The target is the single-stranded DNA-binding protein of Helicobacter sp.

Target sequence: MNSVHLIGNLTRDVEAKTLSSGAKVAKLSLAINRYRKGASGRTENETCFIEAECWGRTAETASTFLKRGSKVAVSGFLKQESWQDKNGNNRSKLFIFAEKIEFLSTKSNSNARAQQSNAAQELPHKPPQEILVEFVEDEIPF

Starting nanobody, numbered sequentially along the chain: QVQLVESGGGLVQPGRSLRLSCAASGYTSSIILMAWYRQAPGKQRELVASIIRNGETYYADSVKGRFTISRDNGKNTVYLQMNSLKPEDTAVYYCNVYPRDYWGQGTQVTVSS

Predicted structure:
């Protein structure tokens, strides 16, 4: 089984292009947060950065409606691309092939205003090269 | 090493059909985009059809309604069903995959009385 389901925020604007084959492709650079209780008992954030690719109509929709800081849910699978560089070295990368993207923008969160306000912005709150997690932890009693 | 092998070309009369196939080997996972291109003598290579892993397709206007692209993701194989063939369809047909822009050797299709 190879299946990935993630929620994250774009760290930059969508990178999209139309290939000579007529197919559209879009690249989403995502920050994925995980909140856990650390060894000290404090809430800690772990951030993973991953690229997702979407294709065709999904790529067109993503490039139209998503921008840096947009919150999305991505469903798809892990894909490895492998190649040799010009020096003959083997290279590879892992990315998500996105089969489905759901937009989780602030409009979708308006019905849970109190909780979404306490969650703060899902956007990175530093310059693009400095991706900081938002501190959202429902830790009771603290 | 990635290899693409086209087959199914031949000589046929106008109005007849052919089915091309292209098998890709040397991949460890399914290919995202597979395409057919063609090149007639003295002309530039042109897109015929393409298909994304999710099944979305694109066709050149000159072949819409006559040609159908399909794929078998489990075998990394792309097919081109060519119906109602015309002399203008005479060309060498090439399989192409993305990423890394690999090409096959081509298969000749000749539509002639």
């Amino acid at each position: 089984m190879n299946s990935v389901h993630l929620i994250g925020n774009l760290t930059r604007d969508v990178e999209a292009k139309t290939l000579s084959s007529g197919a559209k492709v879009a690249k989403l650079s995502l920050a994925i947060n995980r909140y856990r209780k650390g060894a000290s008992g404090r809430t800690e954030n772990e951030t993973c950065f991953i690229e997702a690719e979407c294709w065709g109509r999904t790529a067109e929709t993503a490039s139209t409606f998503l921008k840096r800081g947009s919150k999305v849910a991505v469903s798809g699978f892990l894909k490895q691309e492998s190649w040799q560089d010009k020096n003959g070295n083997n290279r590879s990368k892992l990315f998500i092939f996105a089969e489905k993207i759901e937009f989780l923008s602030t409009k979708s969160n308006s019905n849970a205003r109190a909780q979404q306000s306490n969650a703060a912005q899902e956007l990175p709150h530093k310059p693009p090269q400095e991706i900081l997690v938002e501190f959202v932890e429902d830790e009771i009693p603290f | 090493q990635v290899q693409l092998v086209e087959s199914g070309g031949g000589l046929v009369q106008p109005g007849r059909s052919l089915r091309l196939s292209c098998a890709a080997s040397g991949y460890t996972s399914s290919i995202i985009l597979m395409a057919w291109y063609r090149q007639a003598p003295g002309k530039q290579r042109e897109l015929v059809a393409s298909i994304i892993r999710n099944g979305e397709t694109y066709y050149a206007d000159s072949v819409k309604g006559r040609f159908t692209i399909s794929r078998d993701n489990g075998k990394n194989t792309v097919y081109l069903q060519m119906n109602s063939l015309k002399p203008e369809d005479t060309a060498v047909y090439y399989c192409n995959v993305y990423p890394r822009d690999y090409w096959g050797q081509g298969t000749q299709v000749t539509v002639s009385s």

All structures and effects on binding described here are computed predictions, not laboratory measurements.

## Mutant 1

Problem: Can T28N/Y58N/P99D be regarded as beneficial for engaging the target?

Solution: No, it is predicted to be detrimental, so the starting design remains the parent, the best design so far. The binder's Tyr58 rests against target Gly22 and its Pro99 against target Glu81, while Thr28 has no steady partner. The mutant cannot be placed reliably, leaving the cause open.

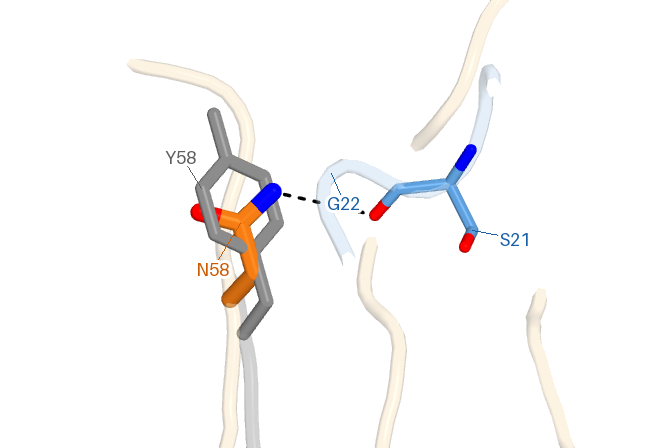
Y58N near target Ser21 and Gly22, with the old side chain gray, the new one orange and target residues blue. In every panel, a dashed line is a polar contact in that particular model; the text counts only contacts that most of the models share.

## Mutant 2

Problem: What would you expect from L33Y/S50P/R100P?

Solution: Expect much weaker binding; the parent stays. Binder Leu33 lies against target Ala23 and Trp55, Ser50 hydrogen-bonds to the target's Ser21 backbone, and Arg100 forms a salt bridge with target Glu81. Proline can supply neither polar interaction, which may contribute, but no dependable pose emerges.

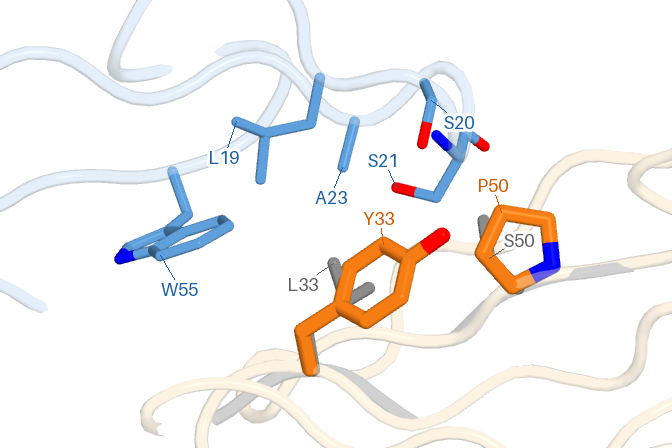
L33Y/S50P overlaid on the parent's pose, near target Ser21, Ala23 and Trp55.

## Mutant 3

Problem: Is complex formation favoured or disfavoured by S29G/E56K/R100V?

Solution: Strongly disfavoured, the model predicts, and the mutant is dropped. Its pose is uncertain, but it removes binder Ser29's hydroxyl near target Lys79 and Arg100's charge near target Glu81. It also puts a positive charge at binder position 56, beside target Arg57. Any of these could hurt.

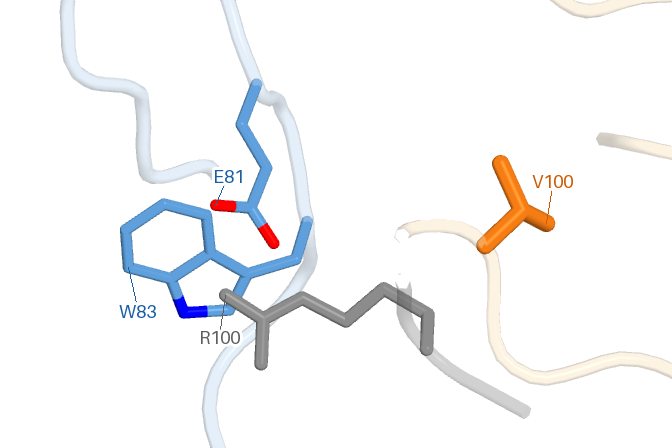
R100V overlaid on the parent's pose, near target Glu81 and Trp83.

## Mutant 4

Problem: Does S29R/I32L/N54I benefit engagement?

Solution: No, it is predicted to be highly detrimental and is set aside. Binder Ile32 nestles among target Trp55, Lys79, Phe95 and Phe97, whereas Asn54 only grazes Trp55. Leucine's different branching might fit poorly, or Arg29 might repel Lys79, but without a trustworthy pose these are guesses.

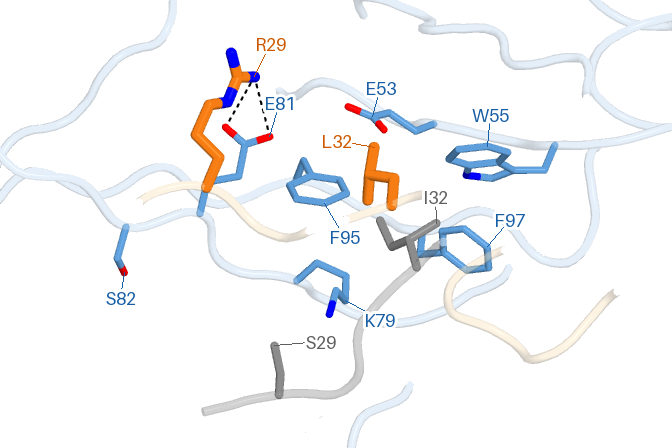
S29R/I32L near target Trp55, Lys79, Phe95 and Phe97.

## Mutant 5

Problem: What would you expect from Y58N/P99D alone?

Solution: Expect weaker binding, so the parent stands. Binder Asn58 adds a hydrogen bond to the target's Gly22 backbone, and Asp99 forms a salt bridge with target Lys79. However, binder Tyr37 loses its hydrogen bond to target Ser20, and Arg100 leaves target Trp83. Attractive new contacts need not improve the whole interface.

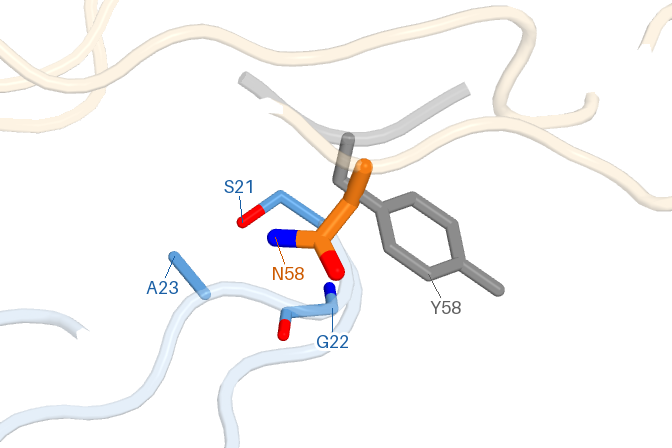
Y58N beside target Ser21, Gly22 and Ala23.

## Mutant 6

Problem: Does E56D/P99S favour or disfavour the complex?

Solution: It is predicted to disfavour it strongly and is discarded. Binder Glu56 lies along target Gly56 and Arg57, hydrogen-bonding to the latter's backbone. Aspartate keeps the charge but may be too short, while Ser99 removes proline's constraint on CDR3. No reliable pose distinguishes these explanations.

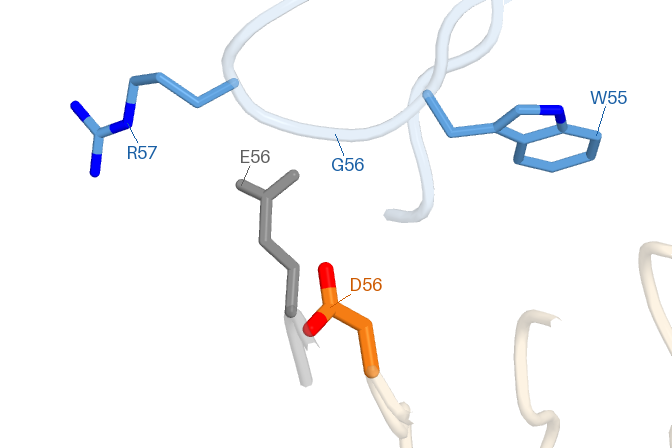
E56D near target Trp55, Gly56 and Arg57.

## Mutant 7

Problem: Can R53F/P99E be considered beneficial?

Solution: Yes, it is predicted to be beneficial and becomes the parent. Binder Phe53 keeps arginine's contacts with target Phe77 and Phe97, offering these rings an uncharged partner. The pose shifts, and Glu99 hydrogen-bonds to target Ser20 and Ser21, including their backbones. A carboxylate suits such a loop of hydroxyls and amides, though neither mutation is tested alone. Binder Ser29 also trades its bond to target Lys79 for one to the Gln80 backbone.

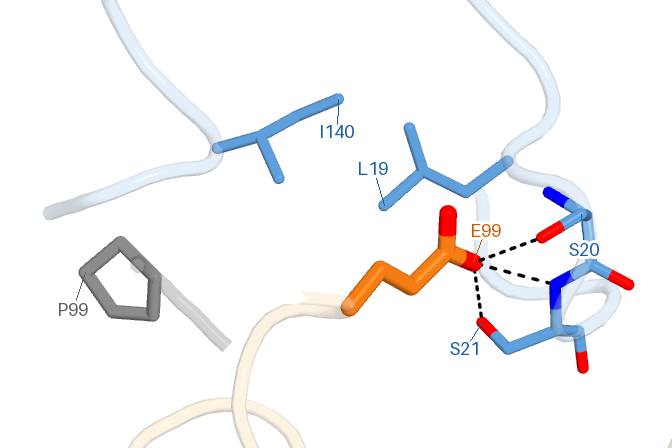
P99E near target Leu19, Ser20 and Ser21, with the old binder overlaid on the new pose.

## Mutant 8

Problem: What should I32K/Y58F do to binding?

Solution: Expect it to weaken greatly; the parent is retained. Phe58 removes only a hydroxyl from the binder's ring beside target Gly22 and Ala23. Lys32 brings charge to the target's aromatic patch and near its Lys79, making it the likelier culprit, although the mutant's placement is unresolved.

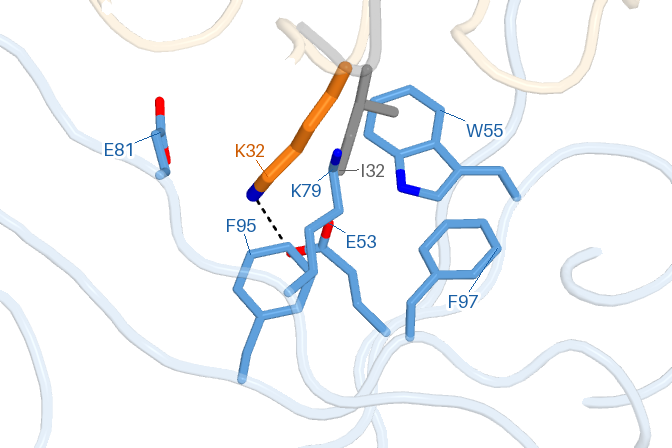
I32K near target Trp55, Lys79, Phe95 and Phe97.

## Mutant 9

Problem: Is the complex favoured or disfavoured by I52F/Y102W?

Solution: Strongly disfavoured in the prediction, so neither mutation is kept. Binder Phe52 retains target Trp55 and adds Phe97, while Trp102 meets target Trp83 instead of Asp85 and Lys86. The pose moves, costing binder Leu33 its contact with target Ala23 and Ser50 its bond to target Ser21. The larger rings may push the binder out of position.

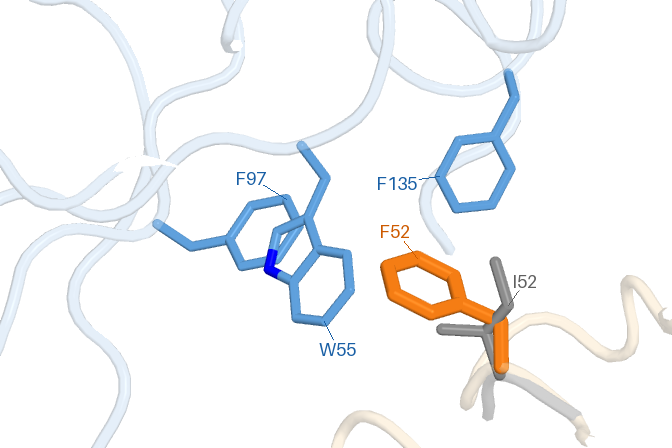
I52F near target Trp55 and Phe97, with the old binder overlaid on the new pose.

## Mutant 10

Problem: Is L33N/F53I beneficial for engagement?

Solution: No, it is predicted to be very detrimental and is rejected. Binder Asn33 exchanges nonpolar contact with target Ala23 and Trp55 for a hydrogen bond to Glu53. Binder Ile53 adds target Lys79 and Phe95, but in the shifted pose Ile32 loses Trp55 and Lys79. Disturbing this hydrophobic centre plausibly outweighs the gains.

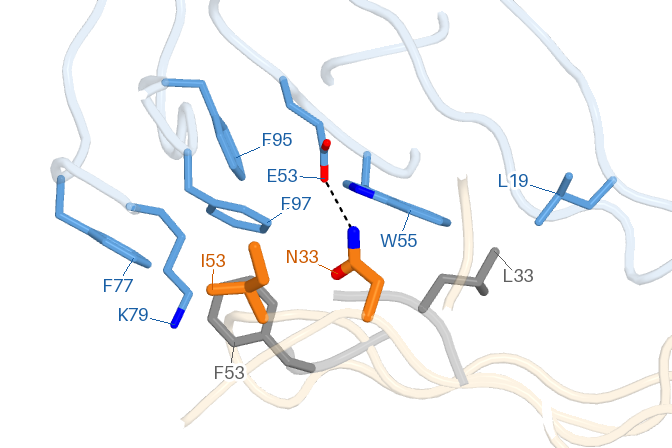
L33N/F53I near target Glu53, Trp55, Phe77 and Phe97.

## Mutant 11

Problem: What would you expect from G26F/E56D?

Solution: Expect far weaker binding, leaving the parent in place. Binder Gly26 makes a backbone hydrogen bond with target Gln84, perhaps in a shape phenylalanine cannot adopt. Glu56, now salt-bridged to target Arg57, is shortened again. Both Asp56 mutants lack a dependable pose, which raises suspicion without isolating the cause.

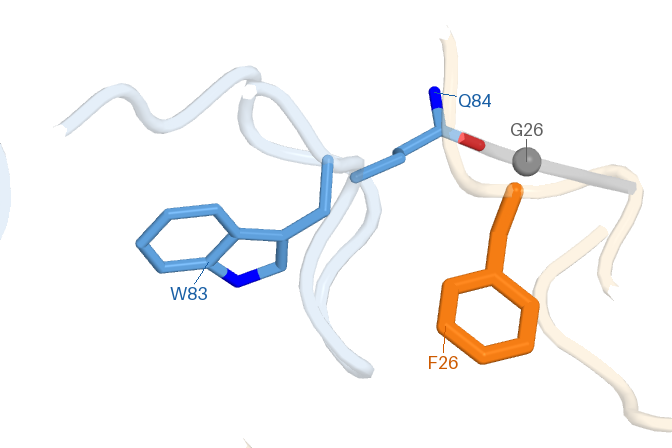
G26F near target Trp83 and Gln84.

## Mutant 12

Problem: Is complex formation favoured or disfavoured by I32V/D101Y?

Solution: Neither; predicted binding is about the same, and the parent stays. Binder Val32 keeps target Trp55 and Lys79 and bonds through its backbone to Glu81, but loses Phe95 and Phe97. Tyr101 gives up the binder's salt bridge to target Lys86. Valine may be tolerated because it branches like isoleucine, though the mutations could offset each other.

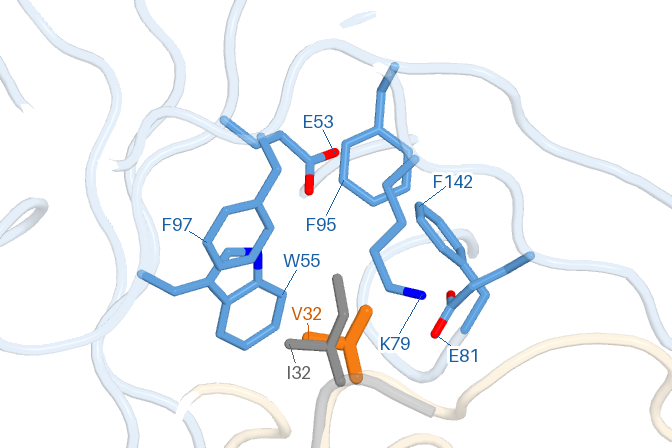
I32V near target Trp55, Lys79, Glu81, Phe95 and Phe97.

## Mutant 13

Problem: Can Y58N/E99D be regarded as beneficial?

Solution: Yes, predicted binding improves, making this the parent. Binder Asp99 keeps the hydrogen bonds to target Ser20 and Ser21 and adds contact with Leu19. Asn58 only brushes the target, while binder Tyr37 gains a bond to the Ser21 backbone. The same pair fared worse in mutant 5, with Arg53 present, so its value apparently depends on context.

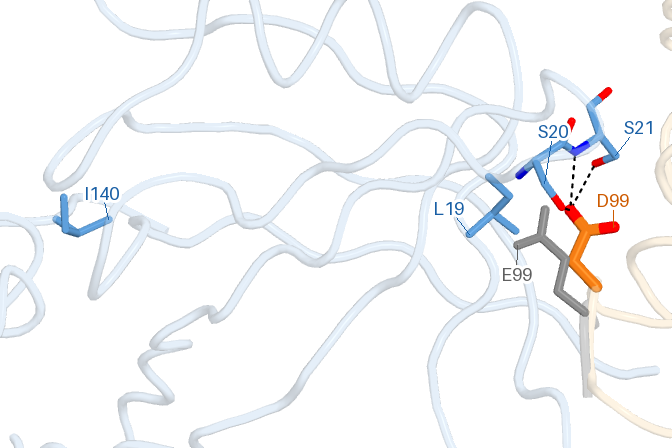
E99D beside target Leu19, Ser20 and Ser21.

## Mutant 14

Problem: How would you expect T28N/M34F/F53L to affect binding?

Solution: Expect stronger binding; all three mutations are carried forward. Binder Asn28 loses threonine's backbone bond to target Ser82, Leu53 keeps target Phe97 but not Phe77, and position 34 has no steady contact before or after. Binder Ser29 regains its bond to target Lys79, but other contacts disappear, so the contacts do not readily explain the gain.

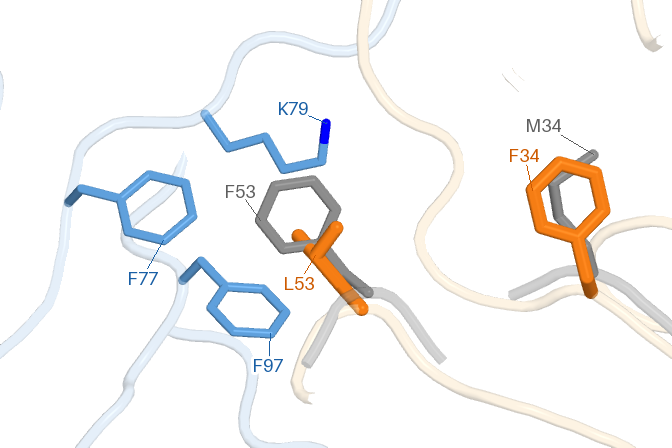
M34F/F53L with target Phe77, Lys79 and Phe97.

## Mutant 15

Problem: Does N28T/L53F/D99E favour or disfavour the complex?

Solution: The prediction strongly disfavours it, and the parent holds. Binder Thr28 makes no steady contact, and Phe53 meets target Phe77 instead of Phe97. Glu99 leaves the target's serine loop for Glu81, another acid. That lost anchor may explain the decline, but Glu99 reached the loop in mutant 7, so length alone cannot.

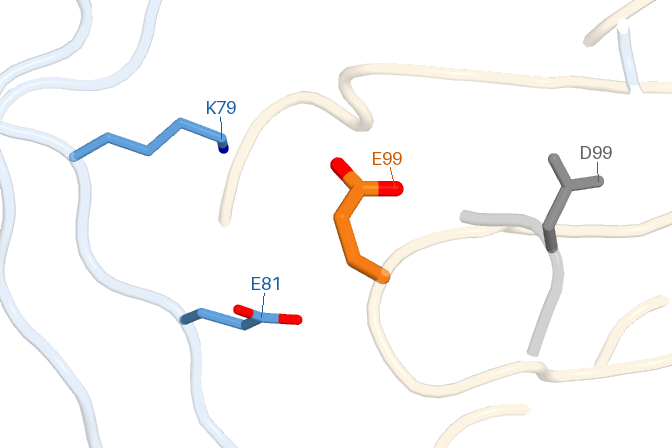
D99E near target Lys79 and Glu81, with the old binder overlaid on the new pose.

## Mutant 16

Problem: Would L33D/D99E benefit engagement?

Solution: No, it is predicted to be severely detrimental and is not adopted. Binder Asp33 puts charge where leucine meets target Ala23 and Trp55, while Glu99 lengthens the anchor at Ser20 and Ser21. Either could disrupt the fit, and no reliable pose is found.

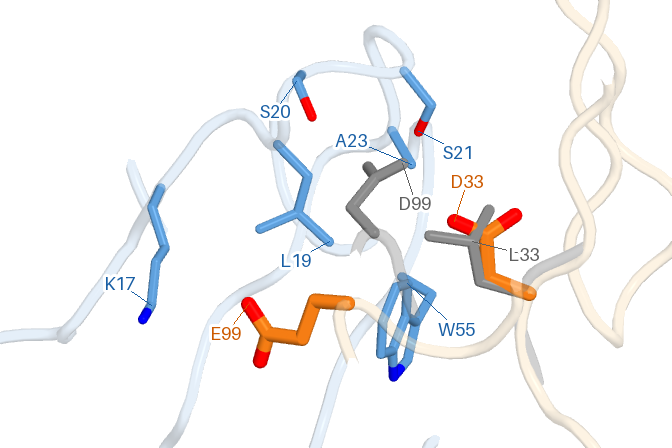
L33D/D99E overlaid on the parent's pose, near target Ser20, Ser21, Ala23 and Trp55.

## What the target wants

Mutant 14 is the best overall, with a confidently modelled interface and predicted binding far better than the start. It carries T28N/M34F/R53L/Y58N/P99D, including all three mutations that fared poorly in mutant 1.

Final sequence: QVQLVESGGGLVQPGRSLRLSCAASGYNSSIILFAWYRQAPGKQRELVASIILNGETNYADSVKGRFTISRDNGKNTVYLQMNSLKPEDTAVYYCNVYDRDYWGQGTQVTVSS

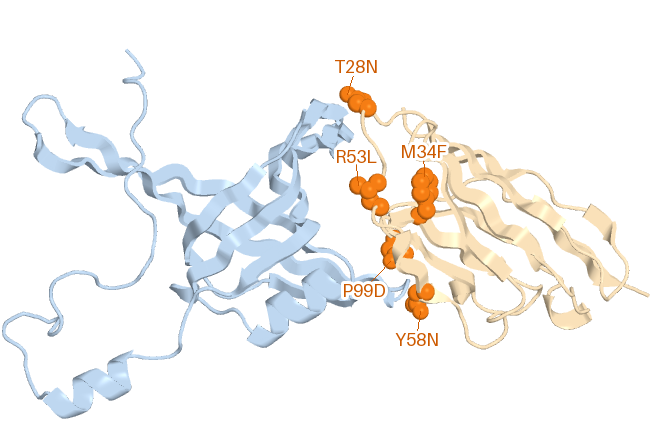
The final complex, with the target pale blue, the binder pale orange and changed side chains as orange spheres.

The predictions favour aliphatic binder residues against the target's aromatic surface: Ile32 among Trp55, Phe95 and Phe97, Leu33 and Ile52 against Trp55, and Leu53 against Phe97. Valine at 32 and phenylalanine at 53 can serve in some settings.

Around this centre, they favour an acid at binder position 99, aspartate in the best design, bonding to target Ser20 and Ser21. Binder Tyr37 and Ser50 also hold Ser21, Ser29 and Ser30 hold target Lys79, Glu56 meets target Arg57, and Tyr98 bonds to target Glu81.

They argue against charge at binder position 32, polar residues at 33, larger rings at 33 or 52, and shortening or reversing the charge of Glu56. Each was tried only alongside other mutations, so these warnings are inferences.